Side-chain changes in a minibinder against a bacterial DUF1330 domain-containing protein

Target, a bacterial DUF1330 domain-containing protein: MKAYWIALYKRIDSQENLKNYGAKVTGIIKSYGGKPLVRGGKFETLEGETYPRTVIWEFPNYEQAMKCHDSKEYQDGWAIARDTTERNLQIVEGFSTE

Starting design, a minibinder of 92 residues: GKKYSKEEVMDMLVNYYKKHSKRLGPIAEAFKELYKKTGGKFTKEEFKEKLLEEAKKKPEAEAEALKFAAKHPEKYKERFMESYKEFLKKYQ

The two are predicted to dock like this:
Amino acid sequence: MKAYWIALYKRIDSQENLKNYGAKVTGIIKSYGGKPLVRGGKFETLEGETYPRTVIWEFPNYEQAMKCHDSKEYQDGWAIARDTTERNLQIVEGFSTE
Amino acid sequence: GKKYSKEEVMDMLVNYYKKHSKRLGPIAEAFKELYKKTGGKFTKEEFKEKLLEEAKKKPEAEAEALKFAAKHPEKYKERFMESYKEFLKKYQ
């Protein structure tokens, strides 16, 4: 089953740090089979708290998404933006679309 | 002269992951305990056993992270060994 990496950004204090984080980790995420579905696209908050940026990656399965998140290379990249960013990050297993 | 002992640097590594990752914190603690007990000379199989042992003692969320790492003990051992080497370079 596919898995979905869903990041909801609550606060971004440094656009530069977030840009540098993204540049560092995009290849790493792809190397674990990640494919971008949403990367800060146009949005409207219809109910609840506003998140100014949403990022969704699709992974081949839950294990690959989790290995990516826990990898040294990903965590080193996240550290670039971690102290200037607040987000919720969740990895969620999908269900069959076949 | 070095600023921090090897044991102090290991504590810094564990505290870093406890602060910044709900998943990697418990795994880093298991790594430290086994490293301390064995002087850093343990196999991936010994690390797997340690991770599963700690999973039995932890609340469900931490236990799941420890069990996941136990499915991939070589990868997690290598990543923490590499992280520790970097911390030693930086702080020792």

The site was a mostly helical stretch of the target running from E63 to R82, rich in charged side chains. Binder residues Y16 and H20 in helix 1 met target R82 at one end, while binder F68 in helix 4 lay against target E63, M66 and K67 at the other. Between them, binder helices 2 and 5 converged on target D70, and helix 5 continued past target K72.

Every structure and binding effect described here was computed, and none was measured. Each mutant carried one change to the binder and was compared with the current lead, the best design up to that point.

1. Y76R put arginine in place of a helix 5 tyrosine that lay against target D70 and hydrogen bonded to it. The result was a large predicted loss of binding, and the mutant could not be placed reliably on the target. Although arginine can pair with aspartate, its flexible chain probably could not reproduce the fit of the tyrosine ring and hydroxyl.

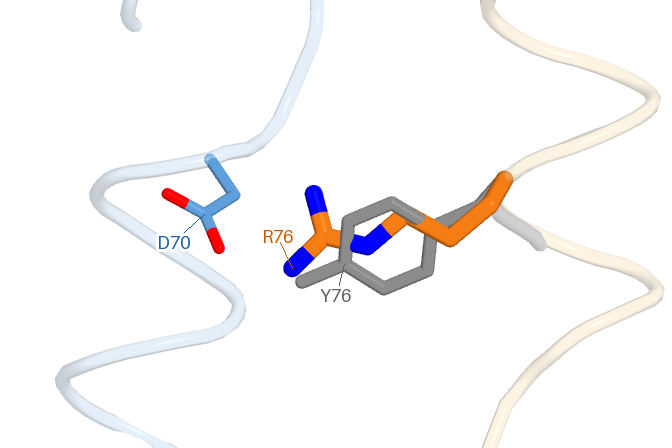
Y76R laid onto the earlier design's pose near target D70, with the old side chain gray, the new one orange and the target's residues blue. Here and below, any dashes link polar atoms that lie close in one sampled model; the text follows the consensus of the predictions, so the two can differ.

2. K71R exchanged a helix 4 lysine, which only grazed target E63, for arginine. Computed binding stayed about level, and the starting design remained the current lead. The arginine formed a salt bridge with target E63, but such a pair may earn little at the edge of an interface, where water competes for both charges.

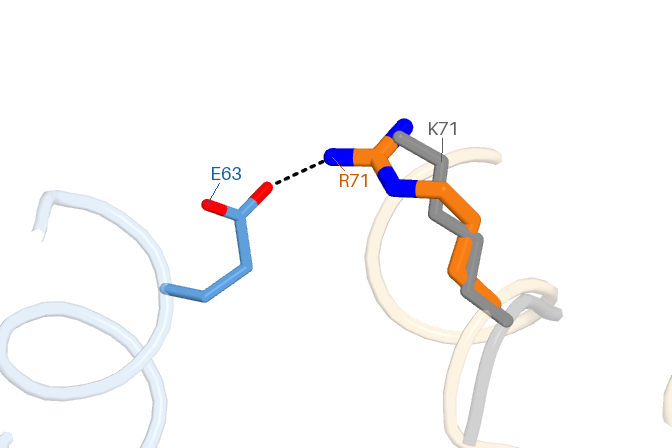
K71R shown with target E63.

3. Y16W enlarged the helix 1 tyrosine that hydrogen bonded to target R82. This was predicted to weaken binding greatly, and no dependable model of the complex emerged. Tryptophan lacks the hydroxyl that can accept a hydrogen bond from arginine, and its double ring may also have been too bulky here.

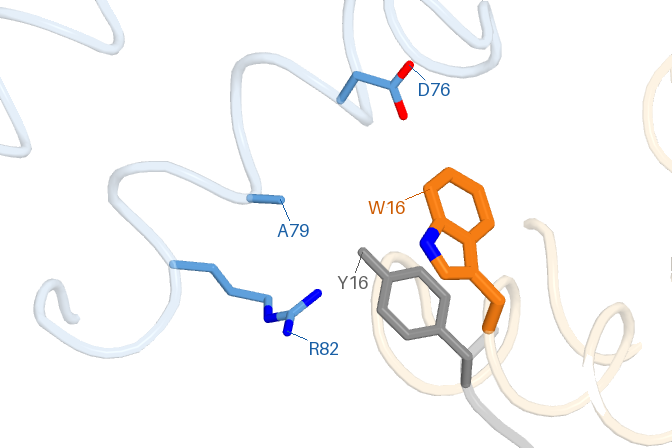
Y16W with target D76, A79 and R82.

4. K71Q removed the charge from the binder lysine that brushed target E63. Predicted affinity was essentially unchanged, and the change was not kept. Glutamine made no lasting contact with the target. With lysine, arginine and glutamine all faring alike, this position seemed to contribute little.

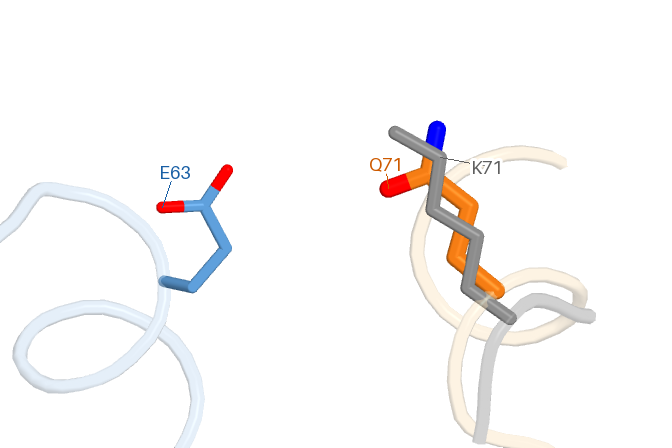
K71Q shown with target E63.

5. Y76E replaced the binder tyrosine bonded to target D70 with glutamate. Computed binding went down sharply, leaving no trustworthy bound arrangement. The change took away the ring and its hydrogen bond donor, and it probably added repulsion by bringing a carboxylate toward the target's aspartate.

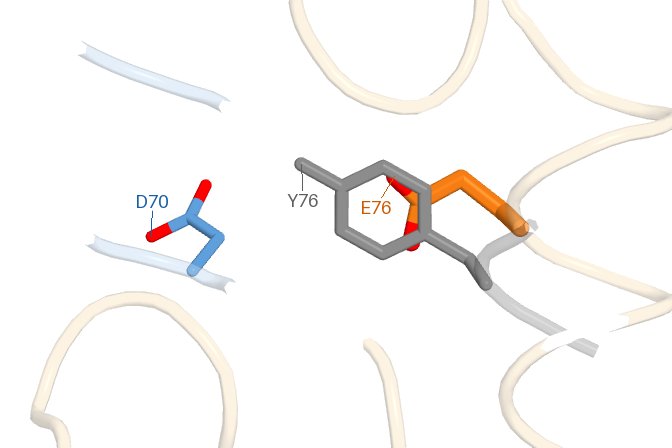
Y76E shown with target D70.

6. R79H introduced histidine for a helix 5 arginine that hydrogen bonded to the backbone of target D70 and S71 and rested against target K72. It was predicted to strengthen binding, and this mutant became the current lead. Histidine kept the D70 backbone bond and the K72 contact, although the S71 bond disappeared and binder E86 stopped packing against target K72. The contacts alone did not explain the gain, but a compact, mostly neutral ring may sit more comfortably beside a lysine than a positive arginine does.

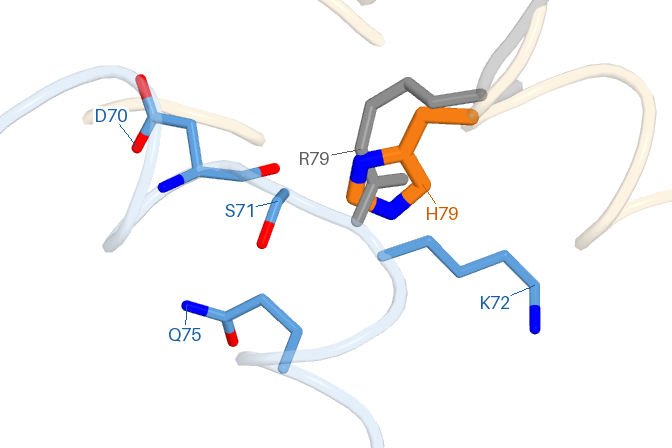
R79H with target D70, S71, K72 and Q75.

7. Y76F, made with R79H in place, removed only the hydroxyl from the tyrosine that touched and hydrogen bonded to target D70. A large predicted loss followed, and the binder's position on the target became uncertain. Because the ring was preserved, this comparison pointed to the hydroxyl, and presumably its bond to the aspartate, as a key part of the interface.

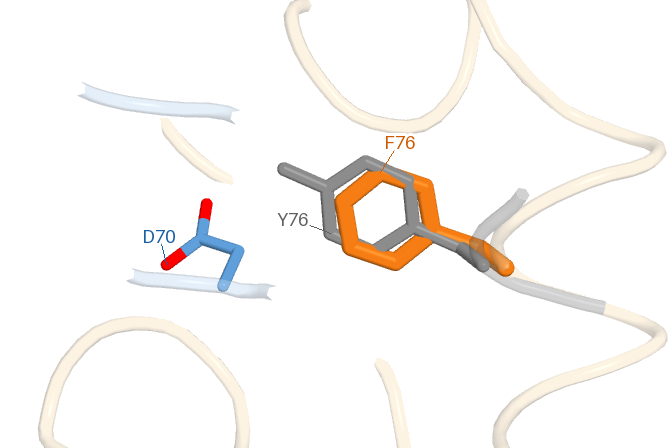
Y76F shown with target D70.

8. K71R was tried again, now alongside binder H79, with the lysine still making only glancing contact with target E63. Once more, computed binding hardly moved, so lysine stayed. The salt bridge to target E63 reappeared, a reminder that an added contact need not make a better design.

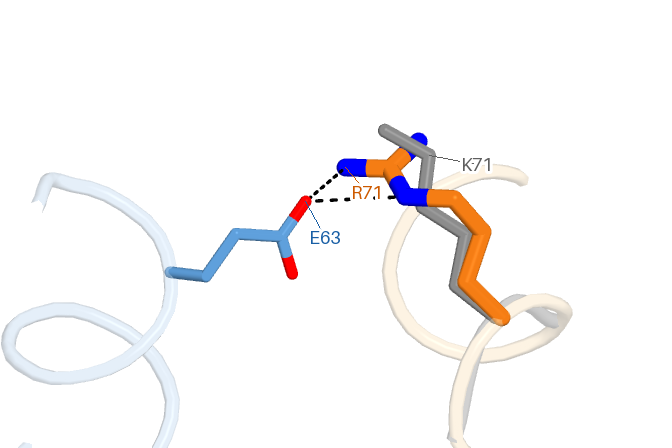
K71R and the target residue E63.

9. L24Y placed tyrosine at a helix 2 position where leucine nestled against target D70 and Q75. The change was expected to reduce affinity severely. No convincing complex was obtained, possibly because the longer, rigid side chain could not fit the space that leucine occupied.

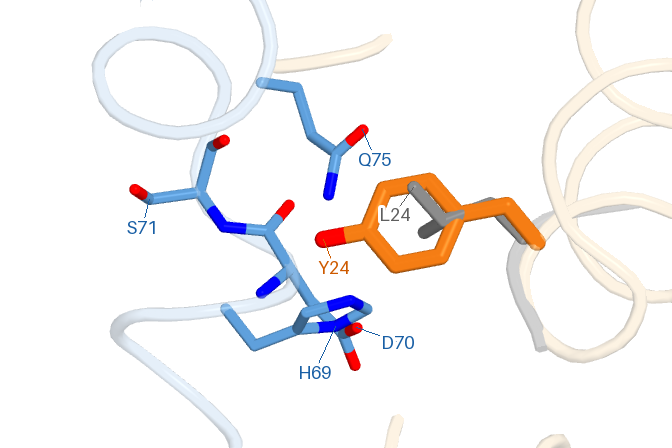
L24Y laid onto the earlier design's pose, with target H69, D70, S71 and Q75.

10. Y76Q substituted a neutral amide for the binder tyrosine whose ring and hydrogen bond engaged target D70. It was predicted to diminish binding greatly. Glutamine made only faint contact with that aspartate. It can donate a hydrogen bond, but it apparently lacked the reach and flat surface that tyrosine supplied.

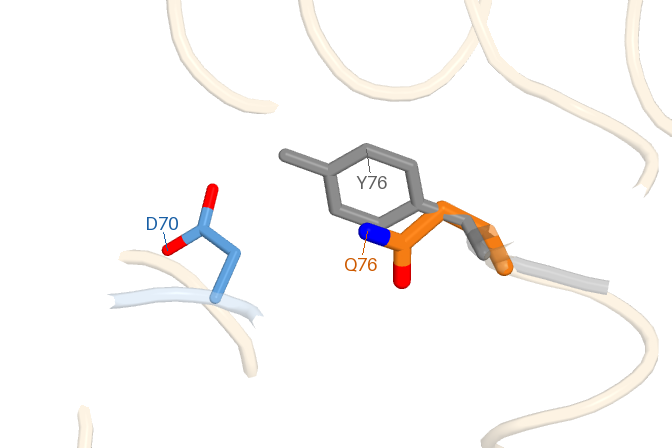
Y76Q shown with target D70.

11. Y16L put leucine in place of a tyrosine that, in the current lead, both leaned on target R82 and hydrogen bonded to it. Computed binding went down, and tyrosine was retained. Leucine still touched target R82 but could not bond to it, and binder H20 lost its own hydrogen bond to that arginine. A new contact between binder H79 and target Q75 seemingly did not make up for the missing polar interactions.

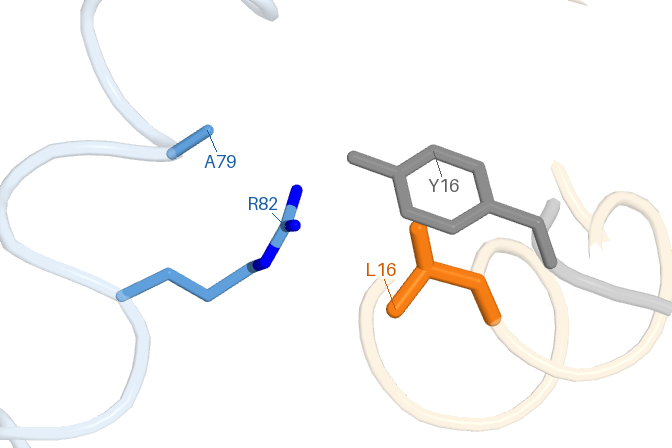
Y16L with target A79 and R82.

12. L24V shortened the binder leucine lying against target D70 and Q75. The predicted loss was large, with no well-defined bound position. Valine may have been too short to fill the space, and it is also less favorable in helices. Together with L24Y, this suggested a narrow tolerance for size and shape.

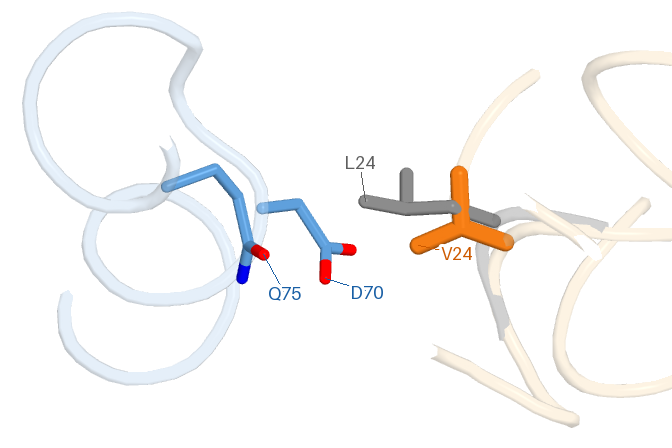
L24V laid onto the earlier design's pose, with target D70 and Q75.

13. F68Y added a hydroxyl to the helix 4 phenylalanine that covered target E63, M66 and K67. Computed binding fell steeply, and the complex could no longer be modelled with confidence. Methionine and the carbon stems of glutamate and lysine can form a nonpolar patch, where a hydroxyl may have been crowded or costly to remove from water.

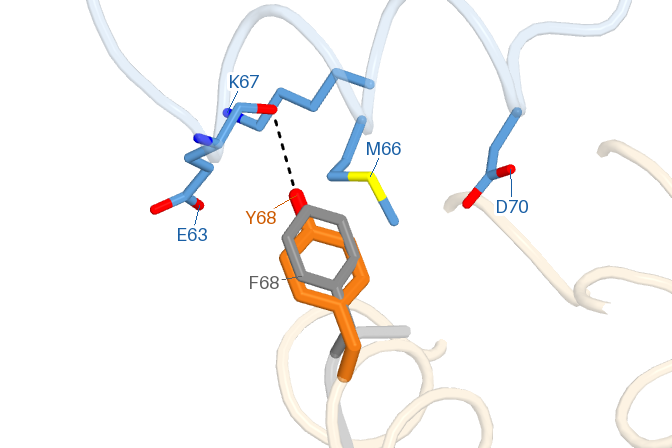
F68Y with target E63, M66, K67 and D70.

14. E82D trimmed one carbon from a helix 5 glutamate that rested on target K72. There was no appreciable predicted gain or loss, and the current lead stood. Aspartate maintained the contact and the negative charge, so the exact length of this side chain appeared to matter little.

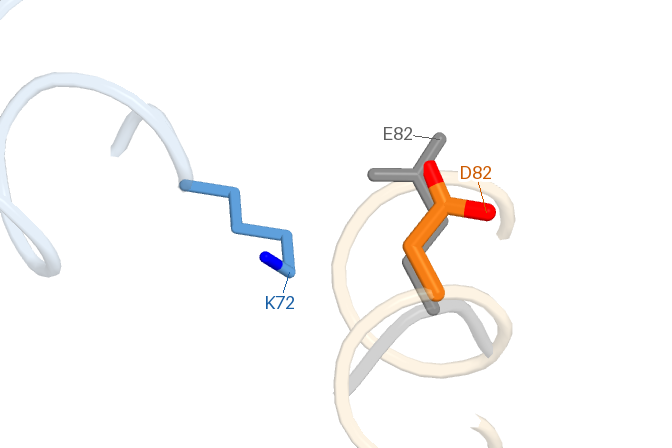
E82D shown with target K72.

15. R23D reversed the charge of a helix 2 arginine that lay along target M66 and formed a salt bridge with target D70. This was predicted to weaken binding drastically, and the mutant found no reliable placement. Aspartate was probably too short to cover the methionine, and it would have turned an attraction to target D70 into repulsion.

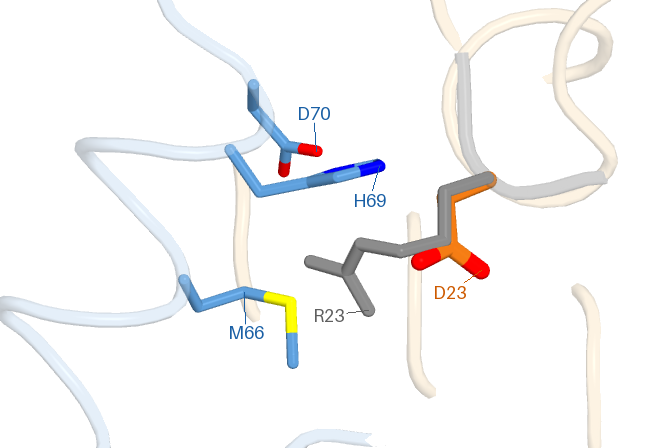
R23D laid onto the earlier design's pose, with target M66, H69 and D70.

16. F68L swapped the binder ring over target E63, M66 and K67 for a smaller aliphatic side chain. Affinity was expected to drop by a wide margin, and the bound arrangement was left in doubt. Nonpolar character alone seemed insufficient. Read with F68Y, the result suggested that this patch suits a broad, flat ring without a polar tip.

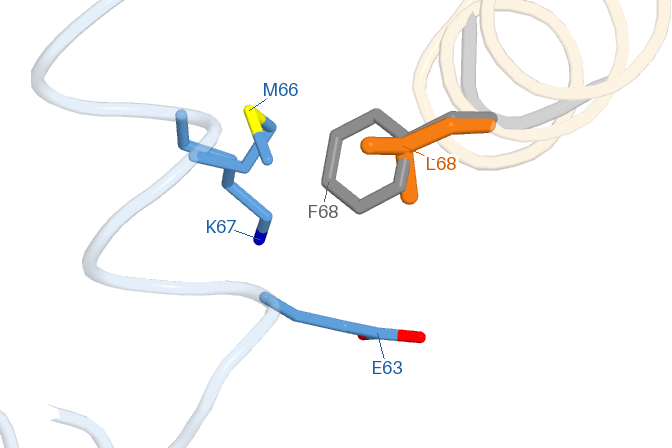
F68L laid onto the earlier design's pose, with target E63, M66 and K67.

17. K75M replaced a helix 5 lysine, which in the current lead only skimmed target Y32, with methionine. It was predicted to boost binding greatly and was carried forward with R79H. Methionine settled against target K67 and D70. Being similar to lysine in length but uncharged, it probably improved packing while removing a positive charge from the neighborhood of target K67.

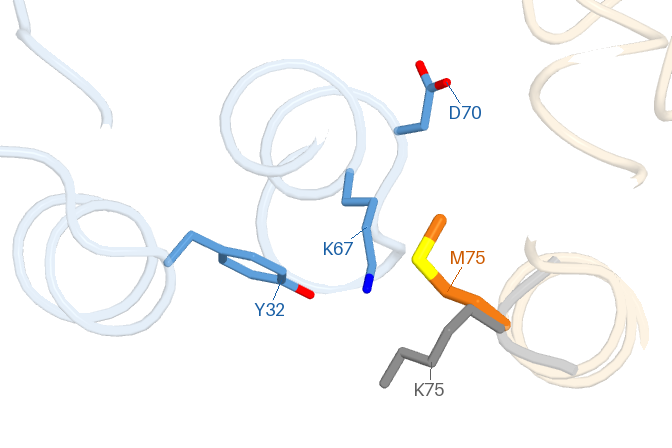
K75M with target Y32, K67 and D70.

18. H79K put lysine in place of the binder histidine, which now hydrogen bonded to the backbone of target D70 and K72 and touched target K72 and Q75. Computed binding went far down, so histidine stayed. Lysine kept the D70 backbone bond and lay against target D70 and K72, but lost the K72 backbone bond and the Q75 contact. As with the original arginine, a flexible positive side chain seemed poorly suited to a spot beside the target's lysine.

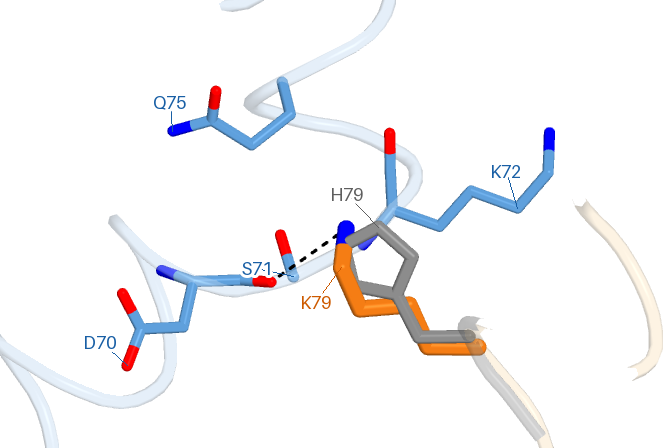
H79K with target D70, S71, K72 and Q75.

19. H20Q introduced glutamine for the helix 1 histidine that lay against target R82 and hydrogen bonded to it. The change was expected to enhance affinity and was kept. Glutamine hydrogen bonded to target R82 and to both the side chain and backbone of target Q75. It also touched target A79, while its own backbone bonded to target W78. Nearby, binder Y16 traded its bond to target R82 for contact with target A79, and binder K19 and R23 gained contacts with target R82 and H69, respectively. A flexible amide that both donates and accepts hydrogen bonds probably linked these polar groups better than the ring had.

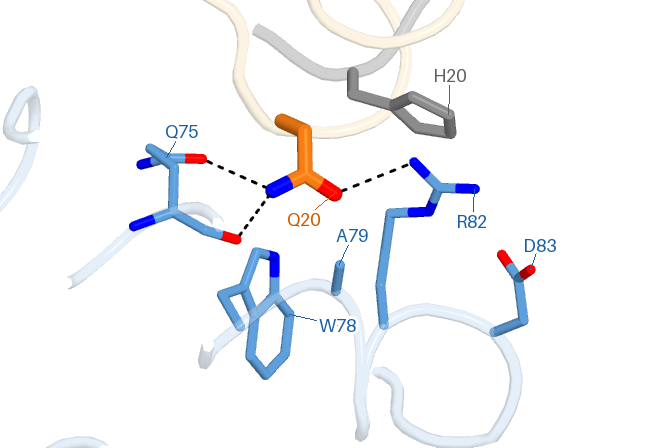
H20Q with target Q75, W78, A79, R82 and D83.

The best design overall combined R79H, K75M and H20Q. It showed a large predicted gain in binding over the starting design, and its interface was modelled with confidence.

Final design: GKKYSKEEVMDMLVNYYKKQSKRLGPIAEAFKELYKKTGGKFTKEEFKEKLLEEAKKKPEAEAEALKFAAKHPEMYKEHFMESYKEFLKKYQ

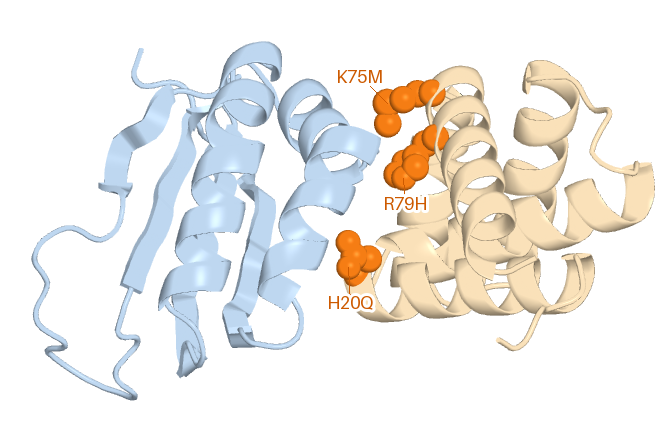
The whole final complex, with the target pale blue, the binder pale orange and the changed binder side chains Q20, M75 and H79 as orange spheres.

Taken together, the predictions favored a binder that surrounded target D70 with well-fitted side chains. These were tyrosine at binder position 76 for its ring and hydroxyl, arginine at 23 for a salt bridge, leucine at 24 and methionine at 75 for packing, and histidine at 79 for a bond to the target backbone. On one flank, the patch formed by target E63, M66 and K67 was best matched by phenylalanine at binder position 68. On the other, the stretch from target Q75 to R82 favored glutamine at binder position 20. Tyrosine was preferred at binder position 16, although its alternatives were tried only before H20Q altered its contacts. Binder positions 71 and 82 tolerated the changes tried without benefiting.

The predictions argued against positive side chains at binder positions 75 and 79, near the target's lysines, and against acidic ones at 23 and 76, near target D70. They also discouraged even modest departures in shape or polarity at the closely fitted binder positions, such as shortening or enlarging L24, adding a hydroxyl to F68 or replacing its ring, and taking the hydroxyl from Y76.